# An antibody Fv against a Phaeodactylibacter T9SS type A sorting domain-containing protein

Target sequence: EPGTPPQLALFPNPARDFINFELRGARPAPDGVFRILDAQGRLLQSIPAREAPGTVVVPVQDWAAGAYVVQYLEGGQLRAAEQFLKVE

Starting Fv, with VH and VL each numbered sequentially: VH: EVQLVESGGGLVQPGGSLRLSCVASGLTVDDWNMSWVRQAPGKGLEWVSAILAGEEFTYYSDSVKGRFTISRDSSMNTLYLQMDSLRVEDTAVYFCARESLLLSKSSGTFRYLLDYWGQGTLVTVSS VL: QSVVTQPPSVSAAPGQKVTISCSGGSFDDDDVYVSWYQQLPGTAPKLLIYDDSERPSGIPDRFSGSKSGTSATLDITGLQTGDEADYYCGTYDESSGRWVFGGGTKLTVL

The two are predicted to dock like this:
């Protein structure tokens, strides 16, 4: 059977002080990378999966209110993406 | 305001090399996915290459893979396209463009688009 | 590479409606979306439509897009002489990070 595509879980959503995310349905690949983008597509953080084997915790208290996108890539190929809302 | 200015085009013989530059202002080139798109005289648009924000991944069309290298220099806020082993069919105006996201109301998801383009630089490959 | 096809030219009179078609075998895939670009003579392309039918801010509603099956269309109503341009459809594949453009359609306003 083909494997289930990996899924990103983001919480809490909306976020205030922190956003937590983790990959579900698969273990992150050694060349995997998590990226956080703002609503216009500007990269805010790039986190190699090898540095984040479980739940990733990112402080967002100083980020502007609005929508953000988290992506998971393997070898440059998008495998999962989800969005969250940052509130004041 | 976002501005992209290409340079480095010119006349070159087949087998030669050129490096194109795209100087950005109003954006930090490292923070955005960036693409090169070319247009042969009298022809349509052809995507050439892209680099993701953070310089972690690069992509090439099959027509240029192995001959062209996309890169950027943070200190100069500049995107580059190194073009080696040039062929007559590489003759074109080369544009750099920024990839942006925009929320789609119909799908509820963010979609990539090319929203800022330079004015292009002409490369002519001729003997 | 996937192939995206457009007619080479279309024409219509001022005030009329014109339809520009675009076809691609992958358009039927939910992961594939179509955008449209306008290129006025001597200028860089400008985004008109994204995600098949959405207009970015500043694009008048006389420009509209749609996609059904393997076909996409750009409709321009109330045609103006300033609309004379080349029009390109393009697709982006999020999994591969690749853009593919159609060959372009030259619109002549007669």
């Amino acid at each position: 059977e083909p494997g289930t595509p990996p899924q990103l879980a983001l919480f809490p959503n909306p976020a205030r002080d922190f956003i937590n995310f983790e990959l579900r349905g698969a273990r992150p690949a050694p060349d995997g990378v998590f990226r956080i983008l703002d609503a216009q597509g500007r990269l805010l953080q790039s986190i190699p999966a090898r540095e984040a084997p479980g739940t990733v915790v990112v402080p967002v208290q100083d980020w502007a209110a609005g929508a953000y996108v988290v992506q998971y890539l393997e070898g440059g190929q998008l495998r999962a993406a989800e969005q969250f809302l940052k509130v004041e | 305001e976002v501005q992209l200015v290409e340079s480095g085009g010119g006349l070159v013989q087949p087998g030669g090399s050129l490096r194109l530059s795209c100087v950005a202002s109003g954006l930090t080139v490292d923070d955005w996915n960036m693409s090169w798109v070319r247009q042969a005289p009298g022809k349509g648009l052809e995507w050439v290459s892209a680099i993701l924000a953070g310089e972690e991944f690069t992509y090439y069309s099959d027509s240029v893979k192995g001959r062209f290298t996309i890169s950027r220099d943070s200190s100069m806020n500049t995107l580059y396209l190194q073009m080696d082993s040039l062929r007559v069919e590489d003759t074109a105006v080369y544009f750099c463009a920024r990839e942006s996201l925009l929320l789609s109301k119909s799908s509820g998801t963010f979609r990539y688009l090319l929203d800022y383009w330079g004015q292009g630089t002409l490369v002519t490959v001729s003997s | 590479q996937s192939v995206v096809t457009q007619p080479p030219s279309v024409s219509a009179a001022p005030g009329q409606k014109v339809t520009i078609s675009c076809s691609g075998g992958s358009f039927d895939d939910d992961d594939v979306y179509v955008s449209w670009y306008q290129q006025l003579p001597g200028t860089a392309p400008k985004l008109l439509i994204y995600d098949d039918s959405e207009r970015p801010s500043g694009i008048p509603d006389r420009f509209s897009g749609s996609k059904s099956g393997t076909s996409a269309t750009l409709d321009i109503t109330g045609l103006q002489t300033g609309d004379e341009a080349d029009y390109y459809c393009g697709t982006y594949d999020e999994s591969s990070g690749r853009w593919v453009f159609g060959g372009g359609t030259k619109l002549t306003v007669l």

All structures and binding effects here are a prediction model's presumably reasonable guesses, and none was measured.

## The VH loops at target Gln83, Gly76 and Arg42

Step 1 made the replacement VH T109N, and the predicted binding call was an improvement over the starting design. In CDR-H3, Thr109 had only grazed target Gln83, and Asn109 made no steady contact. However, the backbone of neighbouring VH Gly108 gained a hydrogen bond to Gln83. Removing the β-branched threonine may have let the loop settle differently. This variant became the current lead.

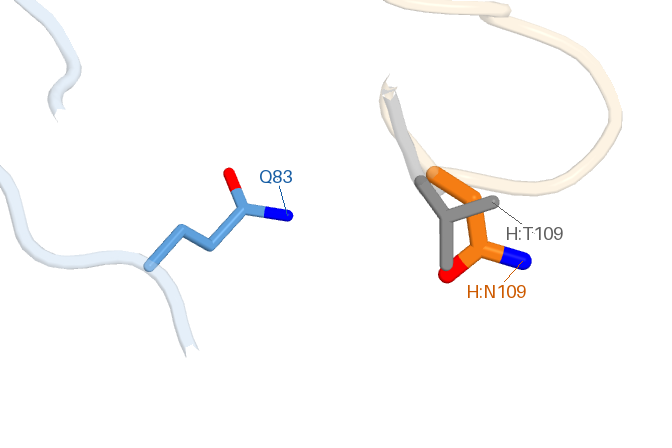
VH T109N near target Gln83, with the old side chain in gray, the new one in orange and target residues in blue. Each close-up shows one of several predicted models, with close polar atoms joined by dashes; the discussion ignores those that don't recur across predictions.

Carrying VH F57N, the binder in step 2 was predicted to attach far less firmly than the current lead. Phe57 in CDR-H2 had lain across target Gly75 and Gly76, whereas asparagine reached only Gly76. Glycines leave the backbone exposed, and a broad, flat ring probably covered that loop better than a small polar amide could. Phe57 stayed.

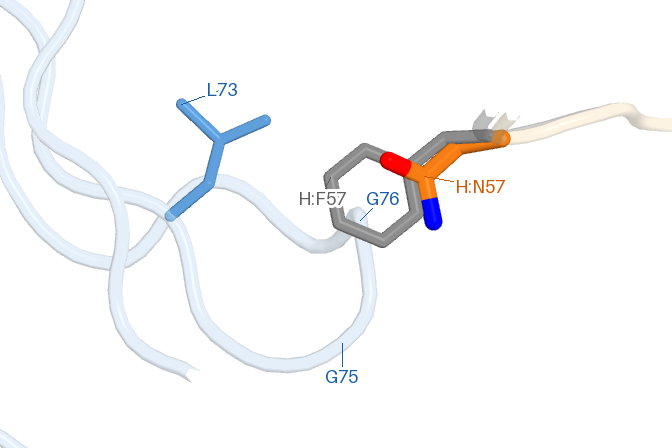
VH F57N with target Leu73, Gly75 and Gly76.

Given VH D31E and A53L, the step 3 variant was expected to fall far short of the current lead. Asp31 in CDR-H1 had rested against target Arg42, formed a salt bridge with it and shared a backbone hydrogen bond with target Leu43. Ala53 in CDR-H2 had also touched Leu43. The variant could not be placed reliably, so its new contacts were unknown. Either larger side chain might have disturbed a close fit, and both were dropped.

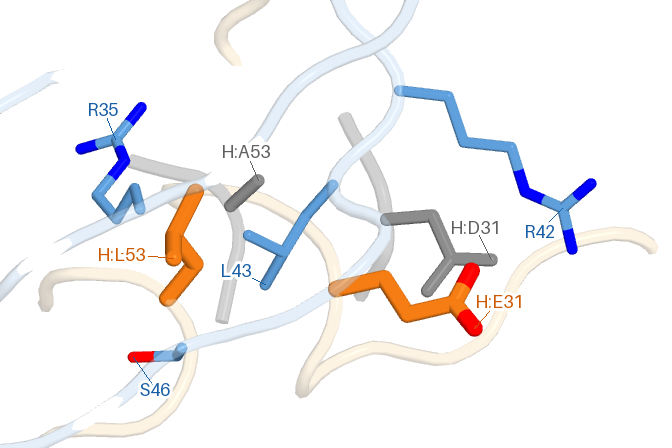
VH D31E and A53L with target Arg35, Arg42, Leu43 and Ser46.

If VH D31E was paired with S100N, as in step 4, predicted binding was far worse. Ser100 in CDR-H3 had merely brushed target Gln40, and again no trustworthy arrangement of the complex emerged. Suspicion fell on the shared D31E, since glutamate keeps the charge but holds it farther out, perhaps spoiling the fit to Arg42. It was never tested alone, however. Neither replacement was kept.

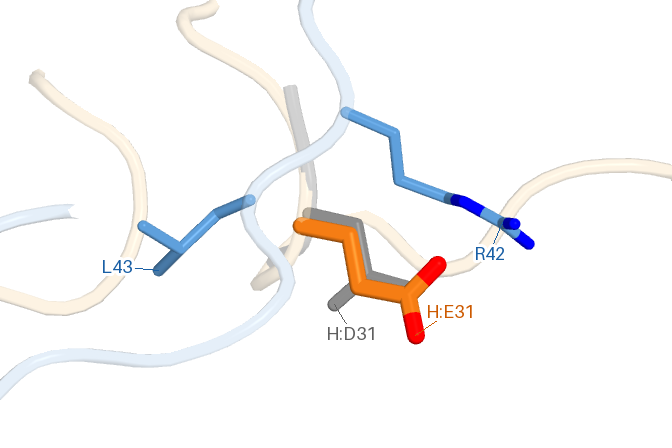
VH D31E with target Arg42 and Leu43.

## CDR-H3 at target Leu37 and Gln83

With VH Y112F and D115E in step 5, predicted affinity increased. Both sat in CDR-H3. Tyr112 had hydrogen-bonded to target Gln71, while Phe112, lacking the hydroxyl, settled against target Leu37. Position 115 had no steady contact as either acid. Elsewhere, VH Phe57 gained contact with target Val33. Nonpolar packing on these strands may have outweighed the lost hydrogen bond, although the two replacements were not separated. Both entered the current lead.

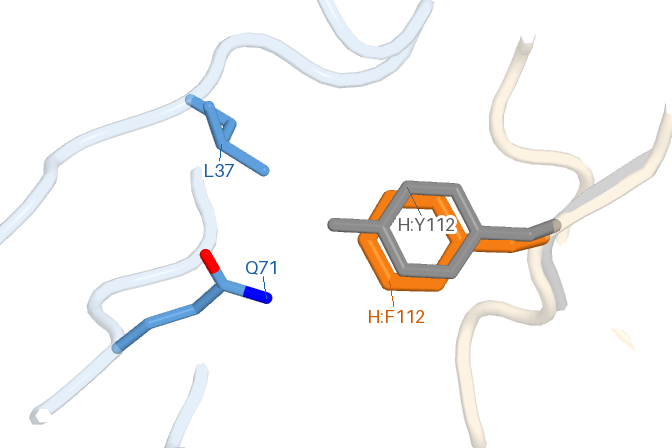
VH Y112F with target Leu37 and Gln71.

Step 6 considered VH N109Q, which tended to leave predicted binding alone. Asparagine, as modelled in the current lead, and glutamine each only skimmed target Gln83. A longer amide apparently had little to add at this peripheral site, and Asn109 remained.

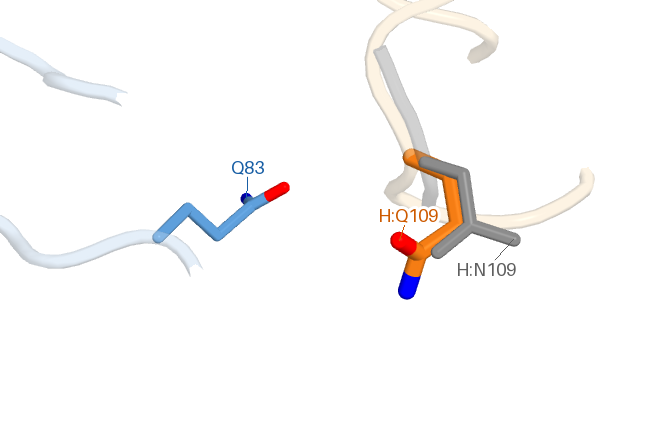
VH N109Q with target Gln83.

## CDR-H1 and CDR-H2 around target Arg35

For VH N33D in step 7, the computed binding call was an improvement over the current lead. Asn33 in CDR-H1 had hydrogen-bonded to target Arg35, and aspartate turned this into a salt bridge. The two side chains are nearly the same shape, so the replacement probably added charge attraction without disturbing the fit. Asp33 was carried forward.

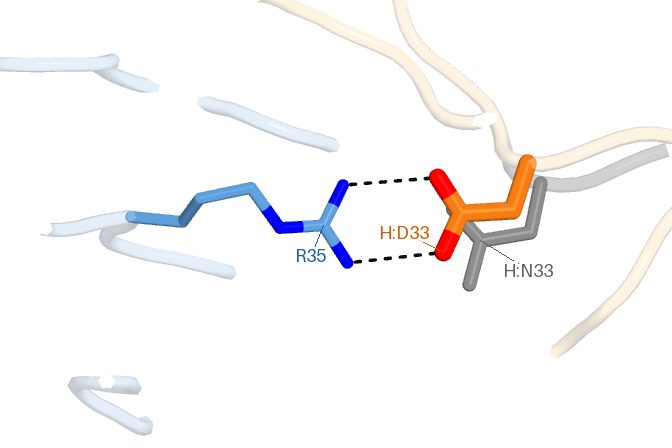
VH N33D with target Arg35.

Carrying VH A53R, the step 8 binder was predicted to hold the target far less firmly. By then, Ala53 both touched target Leu43 and made a backbone hydrogen bond to target Arg35. With arginine, no dependable binding geometry was found. Crowding would explain both this result and the earlier variant containing Leu53, and a positive charge near Arg35 may have added repulsion. Ala53 stayed.

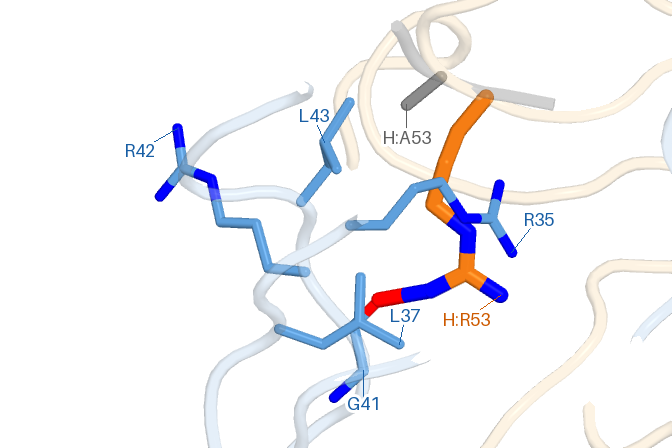
VH A53R with target Arg35, Leu37, Gly41, Arg42 and Leu43.

Given VH D33E, the step 9 variant was expected to bind far more weakly than the current lead. The salt bridge to target Arg35 disappeared, and Glu33 found no steady partner. VH Phe57 also lost target Val33, and VH Phe112 lost target Leu37. Charge alone seemed insufficient: the extra methylene probably misplaced the carboxylate and unsettled nearby packing. Asp33 was retained.

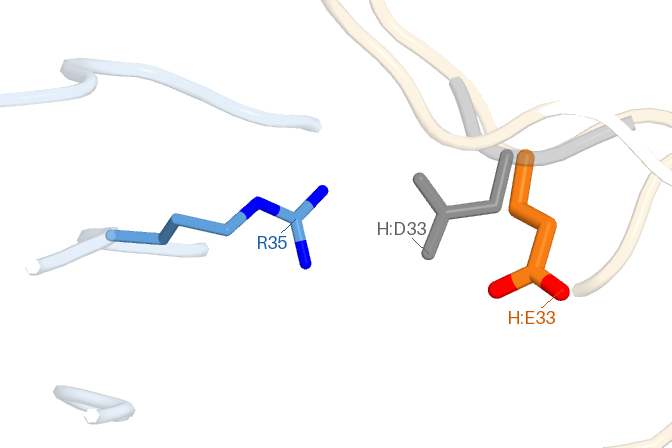
VH D33E with target Arg35.

## The target's Gly76 to Leu78 stretch and the Gln83 edge

If VL S95L was made, as in step 10, the binder was predicted to bind about equally well. Ser95 in CDR-L3 had lightly touched target Gln77 and Leu78. Leu95 made a backbone hydrogen bond to Gln77, but VL Glu94 lost contact with Leu78. The gain and loss may have cancelled, and the leucine side chain found no clear role. It was not adopted.

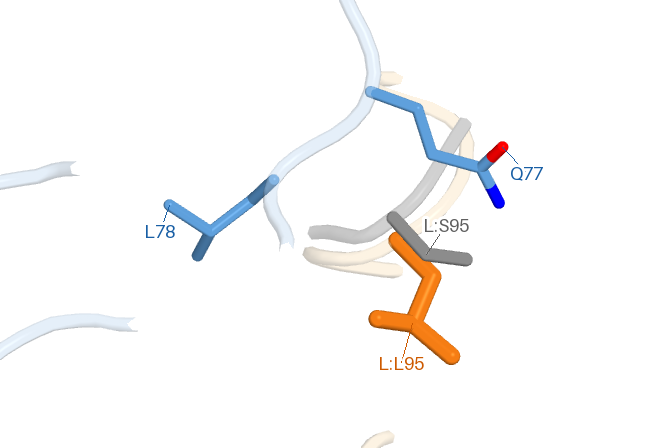
VL S95L with target Gln77 and Leu78.

With VH Y59V and N109R in step 11, predicted affinity stayed roughly where it was. Tyr59 in CDR-H2 had leaned on target Gly76 and hydrogen-bonded to its backbone, while the shorter valine made no steady contact. Arg109 only grazed target Ala81 and Gln83, much as asparagine had grazed Gln83. VH Phe57 gained target Leu73, and VH Leu52 lost target Arg35. Both positions looked tolerant, though opposing effects could not be excluded. The current lead was unchanged.

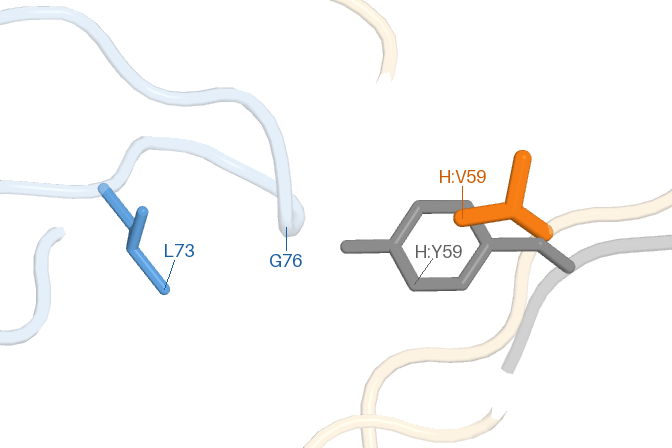
VH Y59V with target Leu73 and Gly76.

Step 12 considered VH F110Y, which made little difference to modelled binding. Either ring at this CDR-H3 position covered target Ala39, Ala67, Val69 and Gln83, and VH Leu101 gained contact with target Gln40. The shared ring seemed to do the work on this largely nonpolar patch, with the hydroxyl merely tolerated. Phe110 stayed.

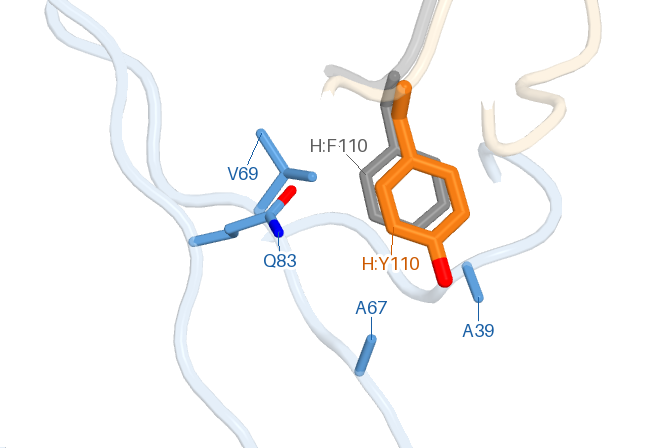
VH F110Y with target Ala39, Ala67, Val69 and Gln83.

For VH G108S in step 13, the predicted binding call was essentially unchanged. In the current lead, Gly108 in CDR-H3 had only a faint contact with target Gln83, and Ser108 made a backbone hydrogen bond to it. This bond came and went among variants and brought no gain here, casting doubt on its part in step 1. Glycine was kept.

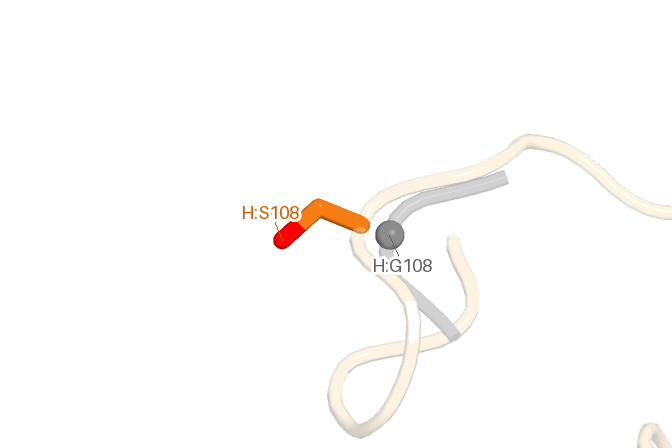
VH G108S, with no target residue close enough to be drawn.

Carrying VH Y59D alone, the step 14 binder was predicted to attach with about equal firmness. Aspartate gave up the tyrosine's packing and hydrogen bond at target Gly76 and made no steady contact of its own. VH Leu52 shifted from target Arg35 to Gly76, and VH Leu101 gained target Gln40. These adjustments may have compensated for the missing ring. The replacement was set aside.

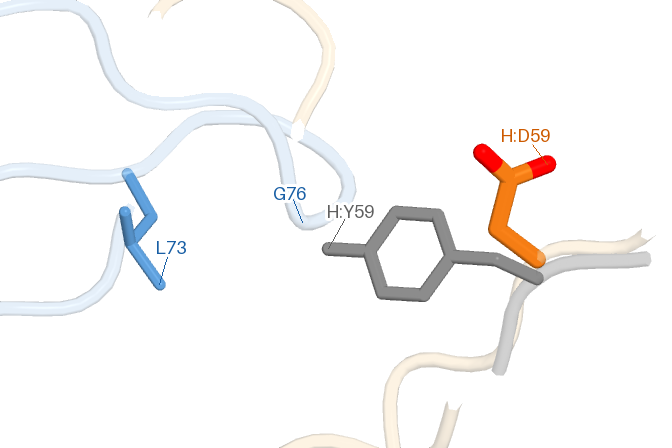
VH Y59D with target Leu73 and Gly76.

Given VH Y59L, the step 15 variant was expected to roughly equal the current lead. Leucine also failed to engage the target steadily, and VH Leu52 and Leu101 adjusted as in step 14. Since an acid and a nonpolar side chain behaved alike, the tyrosine's contacts with target Gly76 appeared dispensable. With nothing gained, Tyr59 remained.

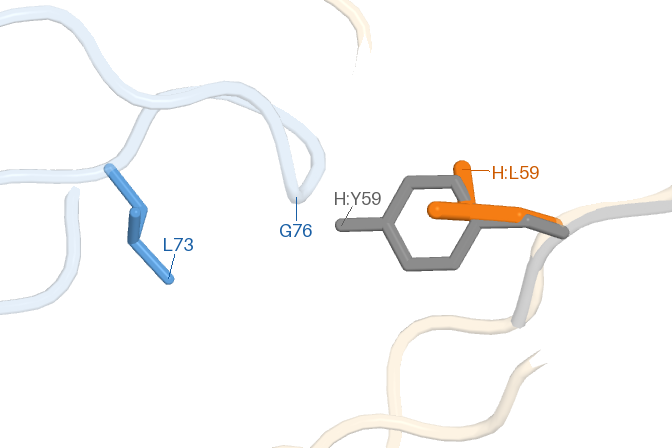
VH Y59L with target Leu73 and Gly76.

## Around target Leu43, Arg35 and Gln40

If VH G54I was made, as in step 16, predicted binding was worse. Gly54 in CDR-H2 had just brushed target Leu43 and Ser46, and isoleucine pressed against Leu43. Meanwhile, target Arg35 lost both its contact with VH Leu52 and its hydrogen bond to the VH Ala53 backbone, and VH Phe112 lost target Leu37. A bulky, branched residue probably distorted the loop, costing more than the new contact returned. Gly54 stayed.

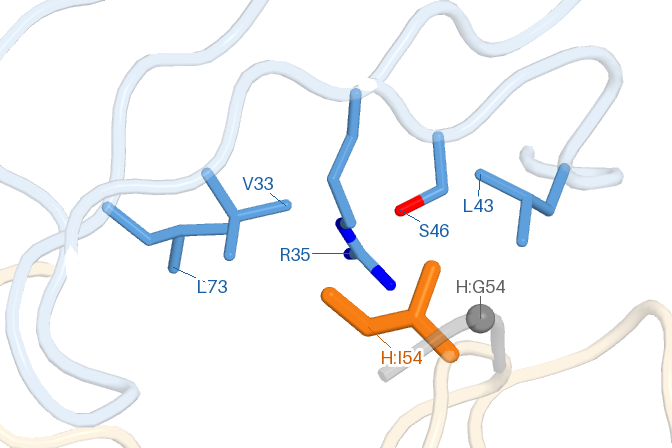
VH G54I with target Val33, Arg35, Leu43, Ser46 and Leu73.

With VH D33M and S100N in step 17, predicted affinity decreased. Uncharged Met33 lost the salt bridge to target Arg35 and made no steady contact, while Asn100 skimmed target Gln40 as serine had. VH Leu52 gained target Leu73, but VH Glu55 and Phe57 lost target Val33, and VH Leu101 lost target Leu37. Position 33 was the likelier cause, since only the short asparagine and aspartate had engaged Arg35, but the pair was not separated. Neither was kept.

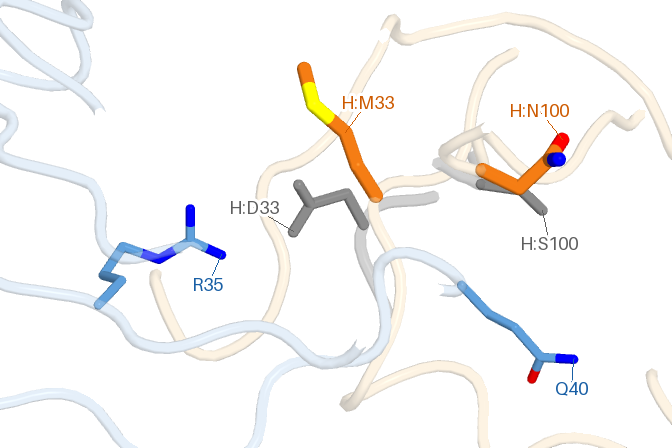
VH D33M and S100N with target Arg35 and Gln40.

## What the target wants from a binder

The best design was the lead established in step 7, carrying VH N33D, T109N, Y112F and D115E. It had a confidently modelled interface and was predicted to bind far better than the starting Fv.

Final sequence: VH: EVQLVESGGGLVQPGGSLRLSCVASGLTVDDWDMSWVRQAPGKGLEWVSAILAGEEFTYYSDSVKGRFTISRDSSMNTLYLQMDSLRVEDTAVYFCARESLLLSKSSGNFRFLLEYWGQGTLVTVSS VL: QSVVTQPPSVSAAPGQKVTISCSGGSFDDDDVYVSWYQQLPGTAPKLLIYDDSERPSGIPDRFSGSKSGTSATLDITGLQTGDEADYYCGTYDESSGRWVFGGGTKLTVL

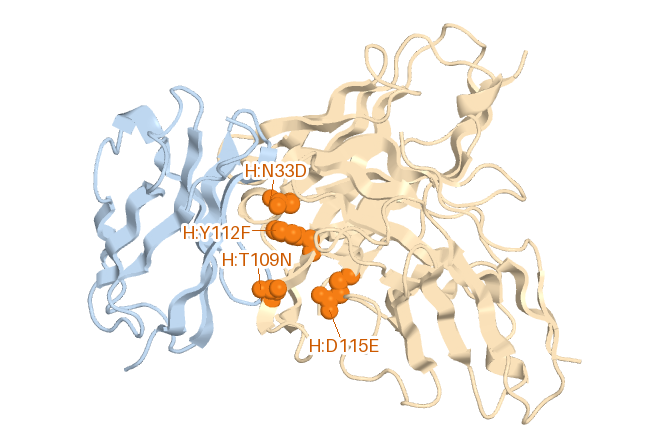
The whole final complex, with the target in pale blue, the binder in pale orange and side chains that differ from the start as orange spheres.

The predictions favored short acids facing the target's arginines: VH Asp33 for Arg35 and, less certainly, VH Asp31 for Arg42. They favored aromatic rings over glycine-rich and nonpolar surfaces, with VH Phe57 on target Val33, Gly75 and Gly76, and phenylalanine or tyrosine at VH 110 on the patch around target Val69. VH Phe112 on target Leu37 also appeared suitable, though it arrived together with Glu115.

VH Trp32 lay along target Gln40 to Arg42, VH Leu101 met target Leu37, Gly41 and Val69, and VL Glu94 touched target Leu78, but none was varied. VH 59, VH 108 and VL 95 tolerated the replacements tried. At VH 109, asparagine was favored over threonine, and glutamine served about as well.

The predictions argued against lengthening the acids, especially at VH 33, against swapping the VH 57 ring for a small polar group, and against bulk at VH Ala53 and Gly54, where small residues appeared to let CDR-H2 sit close to target Arg35 and Leu43.